Engineer: How does a binder hold a site that presents both strand backbone needing hydrogen bonds and hydrophobic side chains needing cover? The target is a DUF4097 domain-containing protein from Streptococcus suis.

Its sequence is: MTIQDFQLFVENGDMLIENSHISLIRLLHINGEVAINQSTLTSPADITDTTRSILTVEDGDFKAENLKLEGKHGISNYDGSIDISLHPKTKTDIHIDASQNNLGIDLPTYSNPQATNYLYISTLDGELNIQ

The starting minibinder, 74 residues long, is: IKITEIDIEDDNTVIIAGVLPKGSAISEVEVASSDKNAKITFDQDAETGEFSLIVELDPDDEGFNRVQVYLKQS

A model of the two together, with the target as the first chain:
Amino acid sequence: MTIQDFQLFVENGDMLIENSHISLIRLLHINGEVAINQSTLTSPADITDTTRSILTVEDGDFKAENLKLEGKHGISNYDGSIDISLHPKTKTDIHIDASQNNLGIDLPTYSNPQATNYLYISTLDGELNIQ
Amino acid sequence: IKITEIDIEDDNTVIIAGVLPKGSAISEVEVASSDKNAKITFDQDAETGEFSLIVELDPDDEGFNRVQVYLKQS
Repeated sequence: MTIQDFQLFVENGDMLIENSHISLIRLLHINGEVAINQSTLTSPADITDTTRSILTVEDGDFKAENLKLEGKHGISNYDGSIDISLHPKTKTDIHIDASQNNLGIDLPTYSNPQATNYLYISTLDGELNIQ
Repeated sequence: IKITEIDIEDDNTVIIAGVLPKGSAISEVEVASSDKNAKITFDQDAETGEFSLIVELDPDDEGFNRVQVYLKQS
């Protein structure tokens, strides 16, 4: 028997994750800010439904510094900014879907098909910064 | 709320651990699982602010195994 879908819902308040290793399938944070610093996110490698580990902030900012990714992950928000600094050793193929964002901003693609890790980023209304 | 661990062990156990600011508490914990026999253990230390939640599914249960956890801070 295998857990095929794990969801964590945190309704209110800011969330801080630092100096941690997190094995996550889905996190939904409804109101508030999420900060993930000096941390590693690991997608369970053998999840066959292949949904990326998904972090959603509905109304608030998502910030990460020195983020290490292992596996496939998604980050999205509806109303707020996404500001991500990847750890220098993290090789990640990054795909950005901001076509619903009416800001008129040219978004860079960070496509790296040789990378072993994958990050999907989606935003509707807010700024996106990736370093 | 500070989360220190979110992990799935042995494909049937969810572990969530963290620390709350002093004077705060987890006011609501709801767990929904496809396994009606899931064992749920929640512990919270008011002095340190540390909490842990462990959800253990029956390893012999078949079918779609979803675990949903809802945490609300007071």

Analyst: It pairs its own strands 1 and 6 with the target's backbone and packs side chains against target F6, L8, M15 and I17. All structures and binding effects here are computed, so experiments might show something different.

Engineer: Call the best design so far the parent. Weaker or stronger: the binder with L57->T and Q73->D?

Analyst: Neither, as predicted, so the parent stays. L57 in strand 5 rests against target M1 and I3, while threonine only grazes I3. Binder position 73 has no steady contact either way. The leucine's packing seems dispensable here.

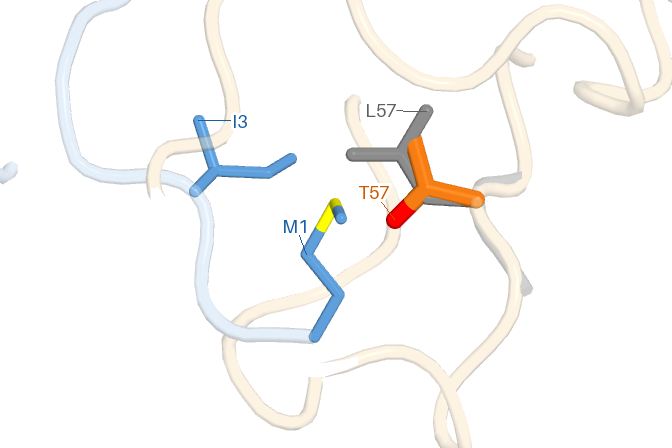
L57->T, with the old side chain in gray, the new one in orange, and target M1 and I3 in blue. Only one of the repeated predictions is pictured each time, with dashes for its possible hydrogen bonds; the text counts only contacts that most of the models share.

Engineer: Is the Q68->I variant a stronger binder than the parent?

Analyst: No, it is predicted to be equivalent and is set aside. Isoleucine in strand 6 keeps the packing against target Q7 and F9 but gives up glutamine's hydrogen bond to Q7, apparently at little net cost.

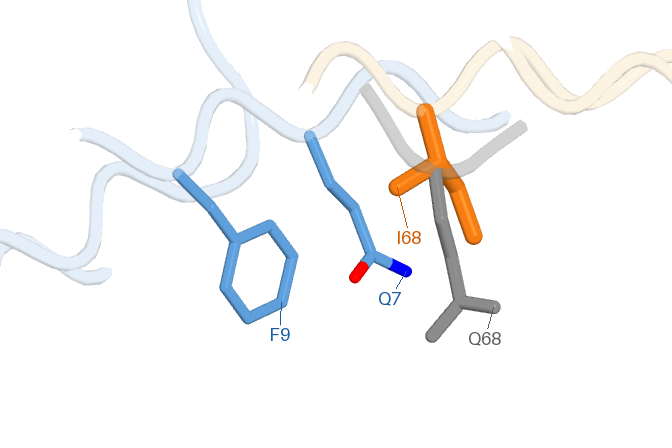
Q68->I beside target Q7 and F9.

Engineer: Would N65->M, V69->Y and Y70->N help or hurt the interaction?

Analyst: Hurt, by prediction. Along the parent's strand 6, N65 hydrogen-bonds to the backbone of target T2, V69 meets target F6 and L8, and Y70 meets target F9 and E11. The variant cannot be placed reliably, and no single substitution can be blamed.

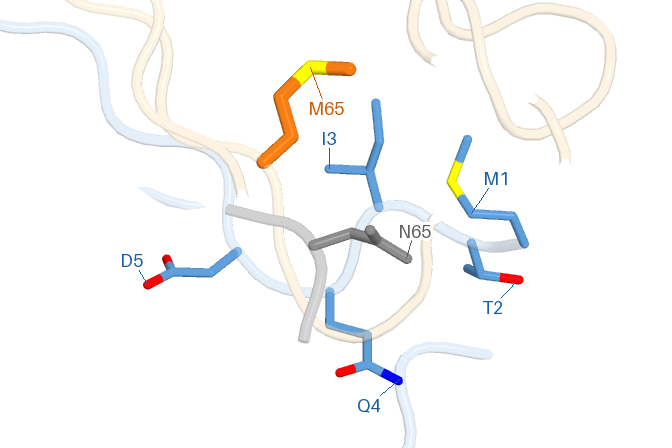
N65->M overlaid on the parent's pose, near target M1, T2 and Q4.

Engineer: Weaker or stronger: the binder with I6->V, R66->I and V69->S?

Analyst: Weaker in the model, with an uncertain placement. In the parent, I6 and V69 both cover target F6, and R66 forms a salt bridge with target D5. Less hydrophobic cover or the missing charge could be responsible.

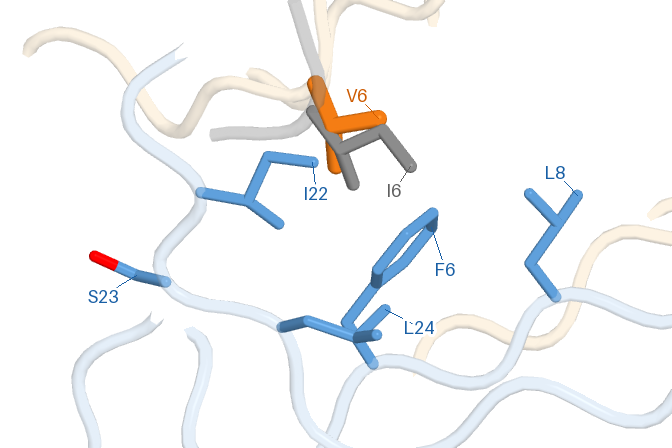
I6->V near target F6, L8 and I22.

Engineer: Is the design with D11->G, N65->H and R66->W a stronger binder?

Analyst: Yes, it is predicted to be far stronger and becomes the parent. Loop residue G11 keeps the backbone bond to target I3 but drops aspartate's contact with target T2. H65 loses the hydrogen bond to T2 and adds a backbone-mediated one to target Q4. W66 lies against target D5 without the salt bridge. Elsewhere, binder I16 reaches target L8, and binder Q73 reaches target N12. Glycine may relax the loop while the rings supply packing surface, but the credit belongs to the set.

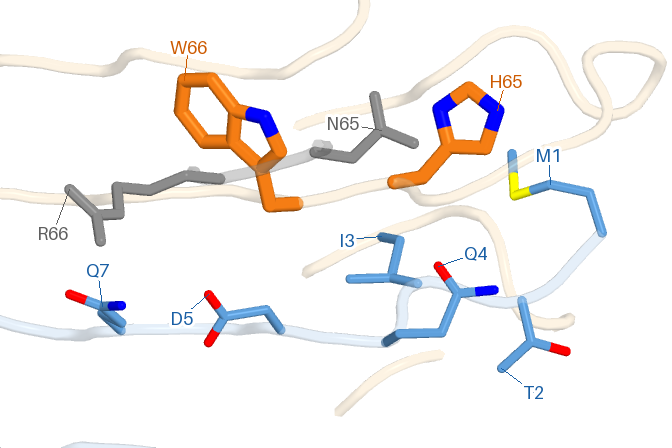
N65->H and R66->W beside target M1, Q4 and D5.

Engineer: Would I1->R with I6->L help or hurt?

Analyst: Hurt badly, the prediction says, leaving no dependable pose. These strand 1 isoleucines sit on hydrophobic surface, I1 on target M15 and I6 on target F6, I22 and L24. Arginine's charge or leucine's different branching may fit poorly there.

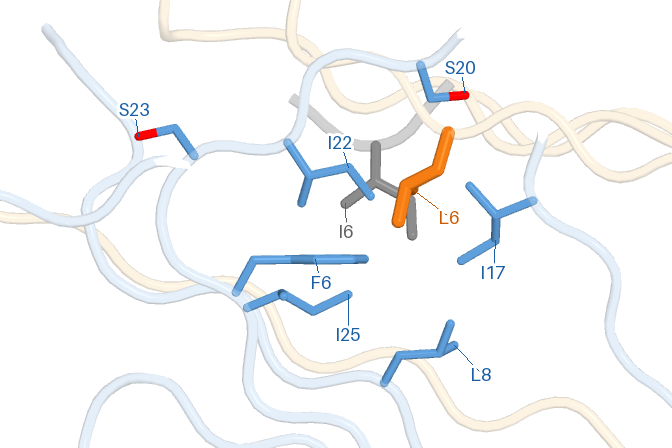
I6->L among target F6, L8, I17 and I22.

Engineer: Weaker or stronger: the binder with G11->I and N12->L?

Analyst: Far weaker, as computed. The parent's G11 bonds to the backbone of target I3, and its N12 touches target M1. A branched side chain might strain the glycine loop, though the variant's geometry is too uncertain to tell.

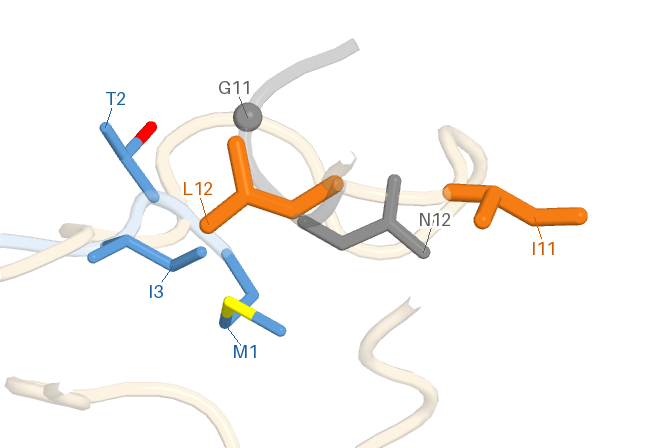
G11->I and N12->L overlaid on the parent's pose, by target M1, T2 and I3.

Engineer: Is the P59->Q variant stronger than the parent?

Analyst: No, predicted binding is equivalent, so proline stays. Either loop residue only brushes target M1, which probably leaves little to gain or lose.

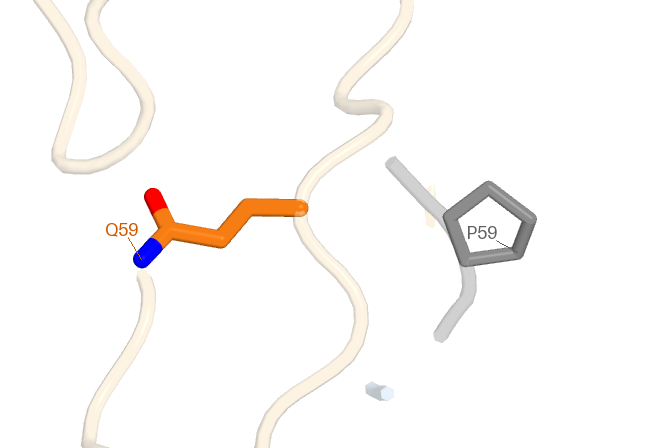
P59->Q, with no target residue close enough to draw.

Engineer: Would I1->M with Q68->I help or hurt?

Analyst: Help, in the model, and both carry forward. Methionine keeps the backbone bonds to target D14 and L16 and the packing on target M15. In this parent Q68 meets only target Q7, with its hydrogen bond already gone, whereas isoleucine also covers target F9. That may be useful, but Q68->I alone is neutral in the starting design, so the gain could depend on methionine or the changed surroundings.

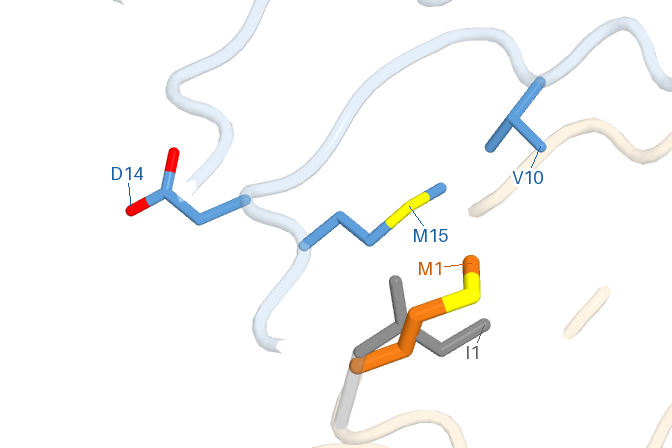
I1->M near target V10, D14 and M15.

Engineer: Weaker or stronger: the binder with I6->Y?

Analyst: Stronger, by prediction, making this the parent. Isoleucine contacts target I22 and L24, while tyrosine spans target F6, L8 and I22. This substitution stands alone, and its broad ring plausibly fills the hydrophobic patch better.

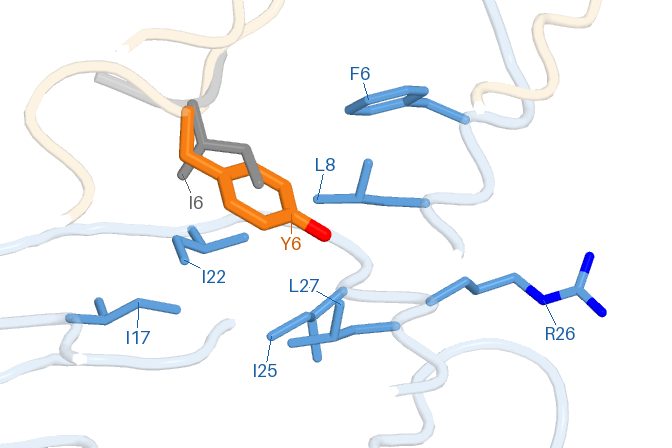
I6->Y among target F6, L8 and I22.

Engineer: Does the design with I16->V and Y70->T bind more strongly?

Analyst: No, it is predicted to be far weaker. Valine in strand 2 still touches target F6. Threonine keeps target F9 but loses tyrosine's packing and hydrogen bond with target E11, and binder Q73 lets go of target E11 and N12. The end of strand 6 seems to loosen, although valine may contribute to the decline.

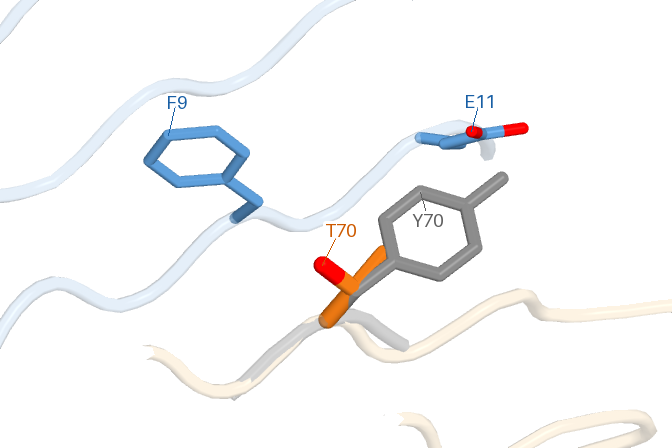
Y70->T beside target F9 and E11.

Engineer: Would Y6->D, D58->W and Q73->S help or hurt?

Analyst: Hurt greatly, as modelled, with no trustworthy placement. In the parent, Y6 covers target F6, L8 and I22, D58 hardly reaches target M1, and Q73 bonds to target E11 and N12. A carboxylate in the hydrophobic patch is the likeliest problem, but it is not isolated.

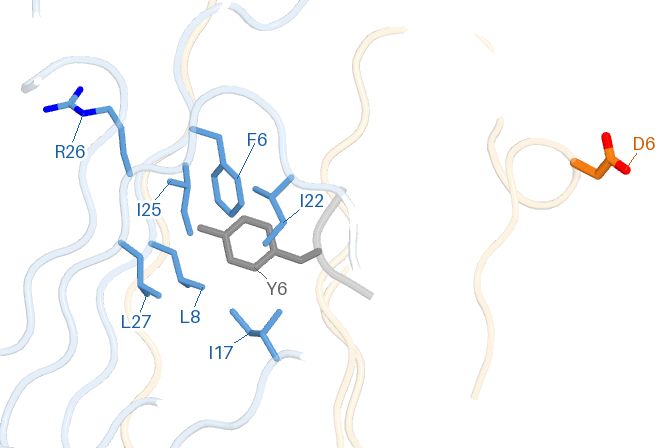
Y6->D overlaid on the parent's pose, among target F6, L8 and I22.

Engineer: Weaker or stronger: the binder with I3->R?

Analyst: Far weaker in the prediction. Binder I3 pairs with the backbone of target L16 and packs against target M15 and I17. The variant has no settled pose, but burying a charge against those nonpolar side chains is probably costly.

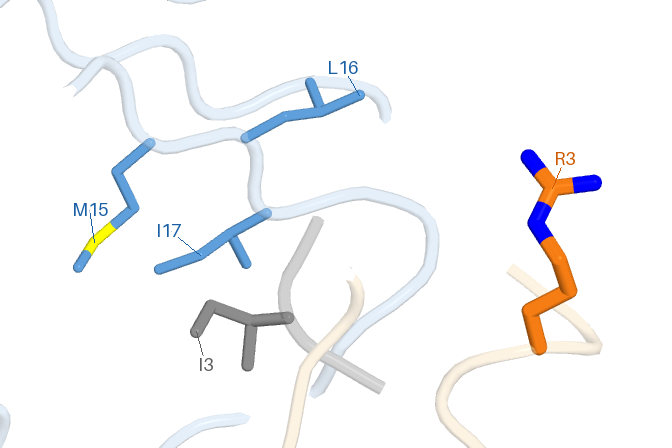
I3->R overlaid on the parent's pose, by target M15, L16 and I17.

Engineer: Is the variant with N12->W, V69->E and Y70->R stronger?

Analyst: No, computed binding is far weaker, and the arrangement is unresolved. The parent's N12 touches target M1, V69 covers target F6 and L8, and Y70 engages target F9 and E11. Glutamate facing hydrophobic residues is a plausible cause, though every replacement of V69 comes with other substitutions.

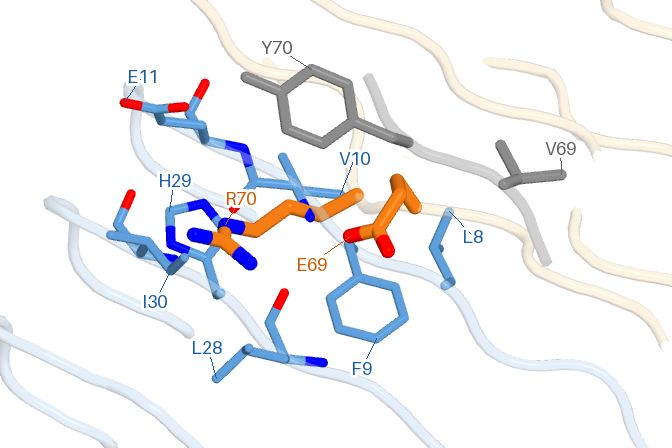
V69->E and Y70->R overlaid on the parent's pose, near target L8, F9 and E11.

Engineer: Would N12->L, I68->L and Q73->D help or hurt?

Analyst: Hurt, by prediction. Binder position 12 goes from packing on target M1 to skimming it, and L68 loses target F9 and scarcely meets target Q7. D73 keeps the backbone bonds and adds contact with target G13. Binder Y6 also loses target L8, so looser packing overall may explain the result.

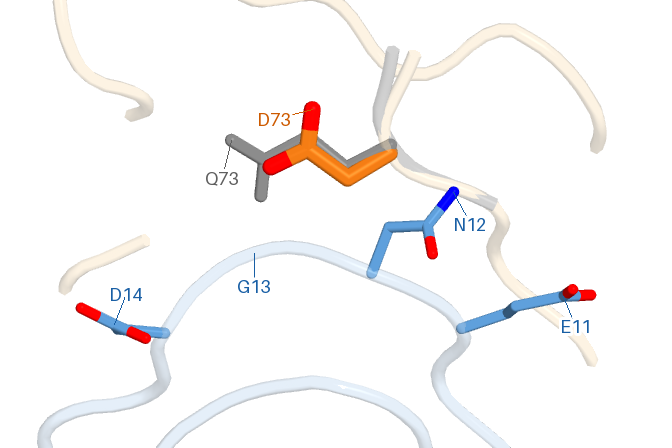
Q73->D beside target E11, N12 and G13.

Engineer: Weaker or stronger: the binder with T13->Y and I68->T?

Analyst: Weaker, as modelled. Position 13 in strand 2 only grazes target I3 with either side chain, while T68 keeps target F9 but loses target Q7. That suggests, without isolating it, that the smaller, polar threonine covers too little.

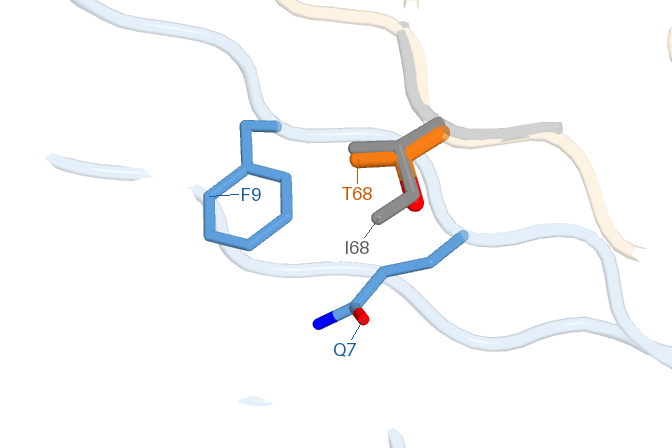
I68->T beside target Q7 and F9.

Engineer: Is the L71->N variant a stronger binder than the parent?

Analyst: No, it is predicted to be far weaker, with no reliable pose. L71 rests on target L8 and pairs with the backbone of target F9 and E11. Asparagine could offer the same backbone bonds, so the hydrophobic side chain appears to be what matters.

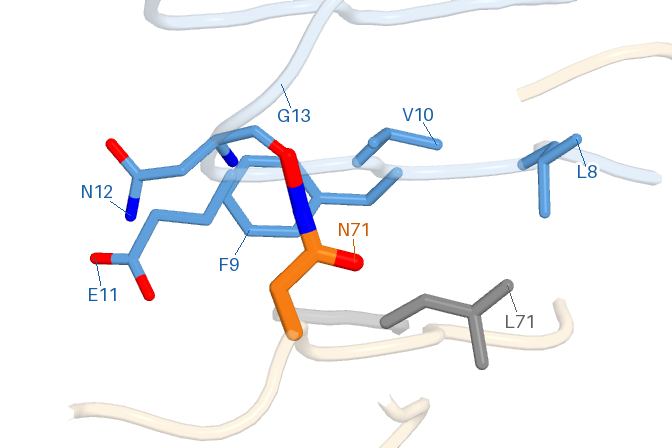
L71->N near target L8, F9 and E11.

Engineer: Which design ranks highest overall?

Analyst: The one carrying I1->M, I6->Y, D11->G, N65->H, R66->W and Q68->I. Its predicted binding is far better than the start's, and its interface is modelled with confidence.

Its sequence is: MKITEYDIEDGNTVIIAGVLPKGSAISEVEVASSDKNAKITFDQDAETGEFSLIVELDPDDEGFHWVIVYLKQS

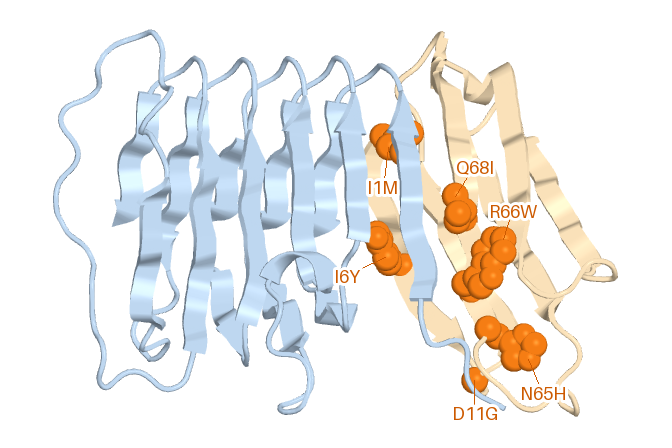
The whole final complex, with the target pale blue, the binder pale orange, and side chains that differ from the start as orange spheres.

Engineer: What does this target want from a binder?

Analyst: The predictions favor two paired strands, with binder strand 1 along target D14 to L16 and strand 6 along target Q4 to E11. They favor nonpolar side chains at binder positions 3 and 71, and probably 1 and 69, with an aromatic ring at 6 over target F6, L8 and I22. With less certainty, since the evidence comes from combined substitutions, they favor isoleucine at 68 across target Q7 and F9, tyrosine at 70 reaching target E11, and binder G11, H65 and W66 together. They disfavor charged or small polar side chains facing the hydrophobic patch, even where the backbone could still pair.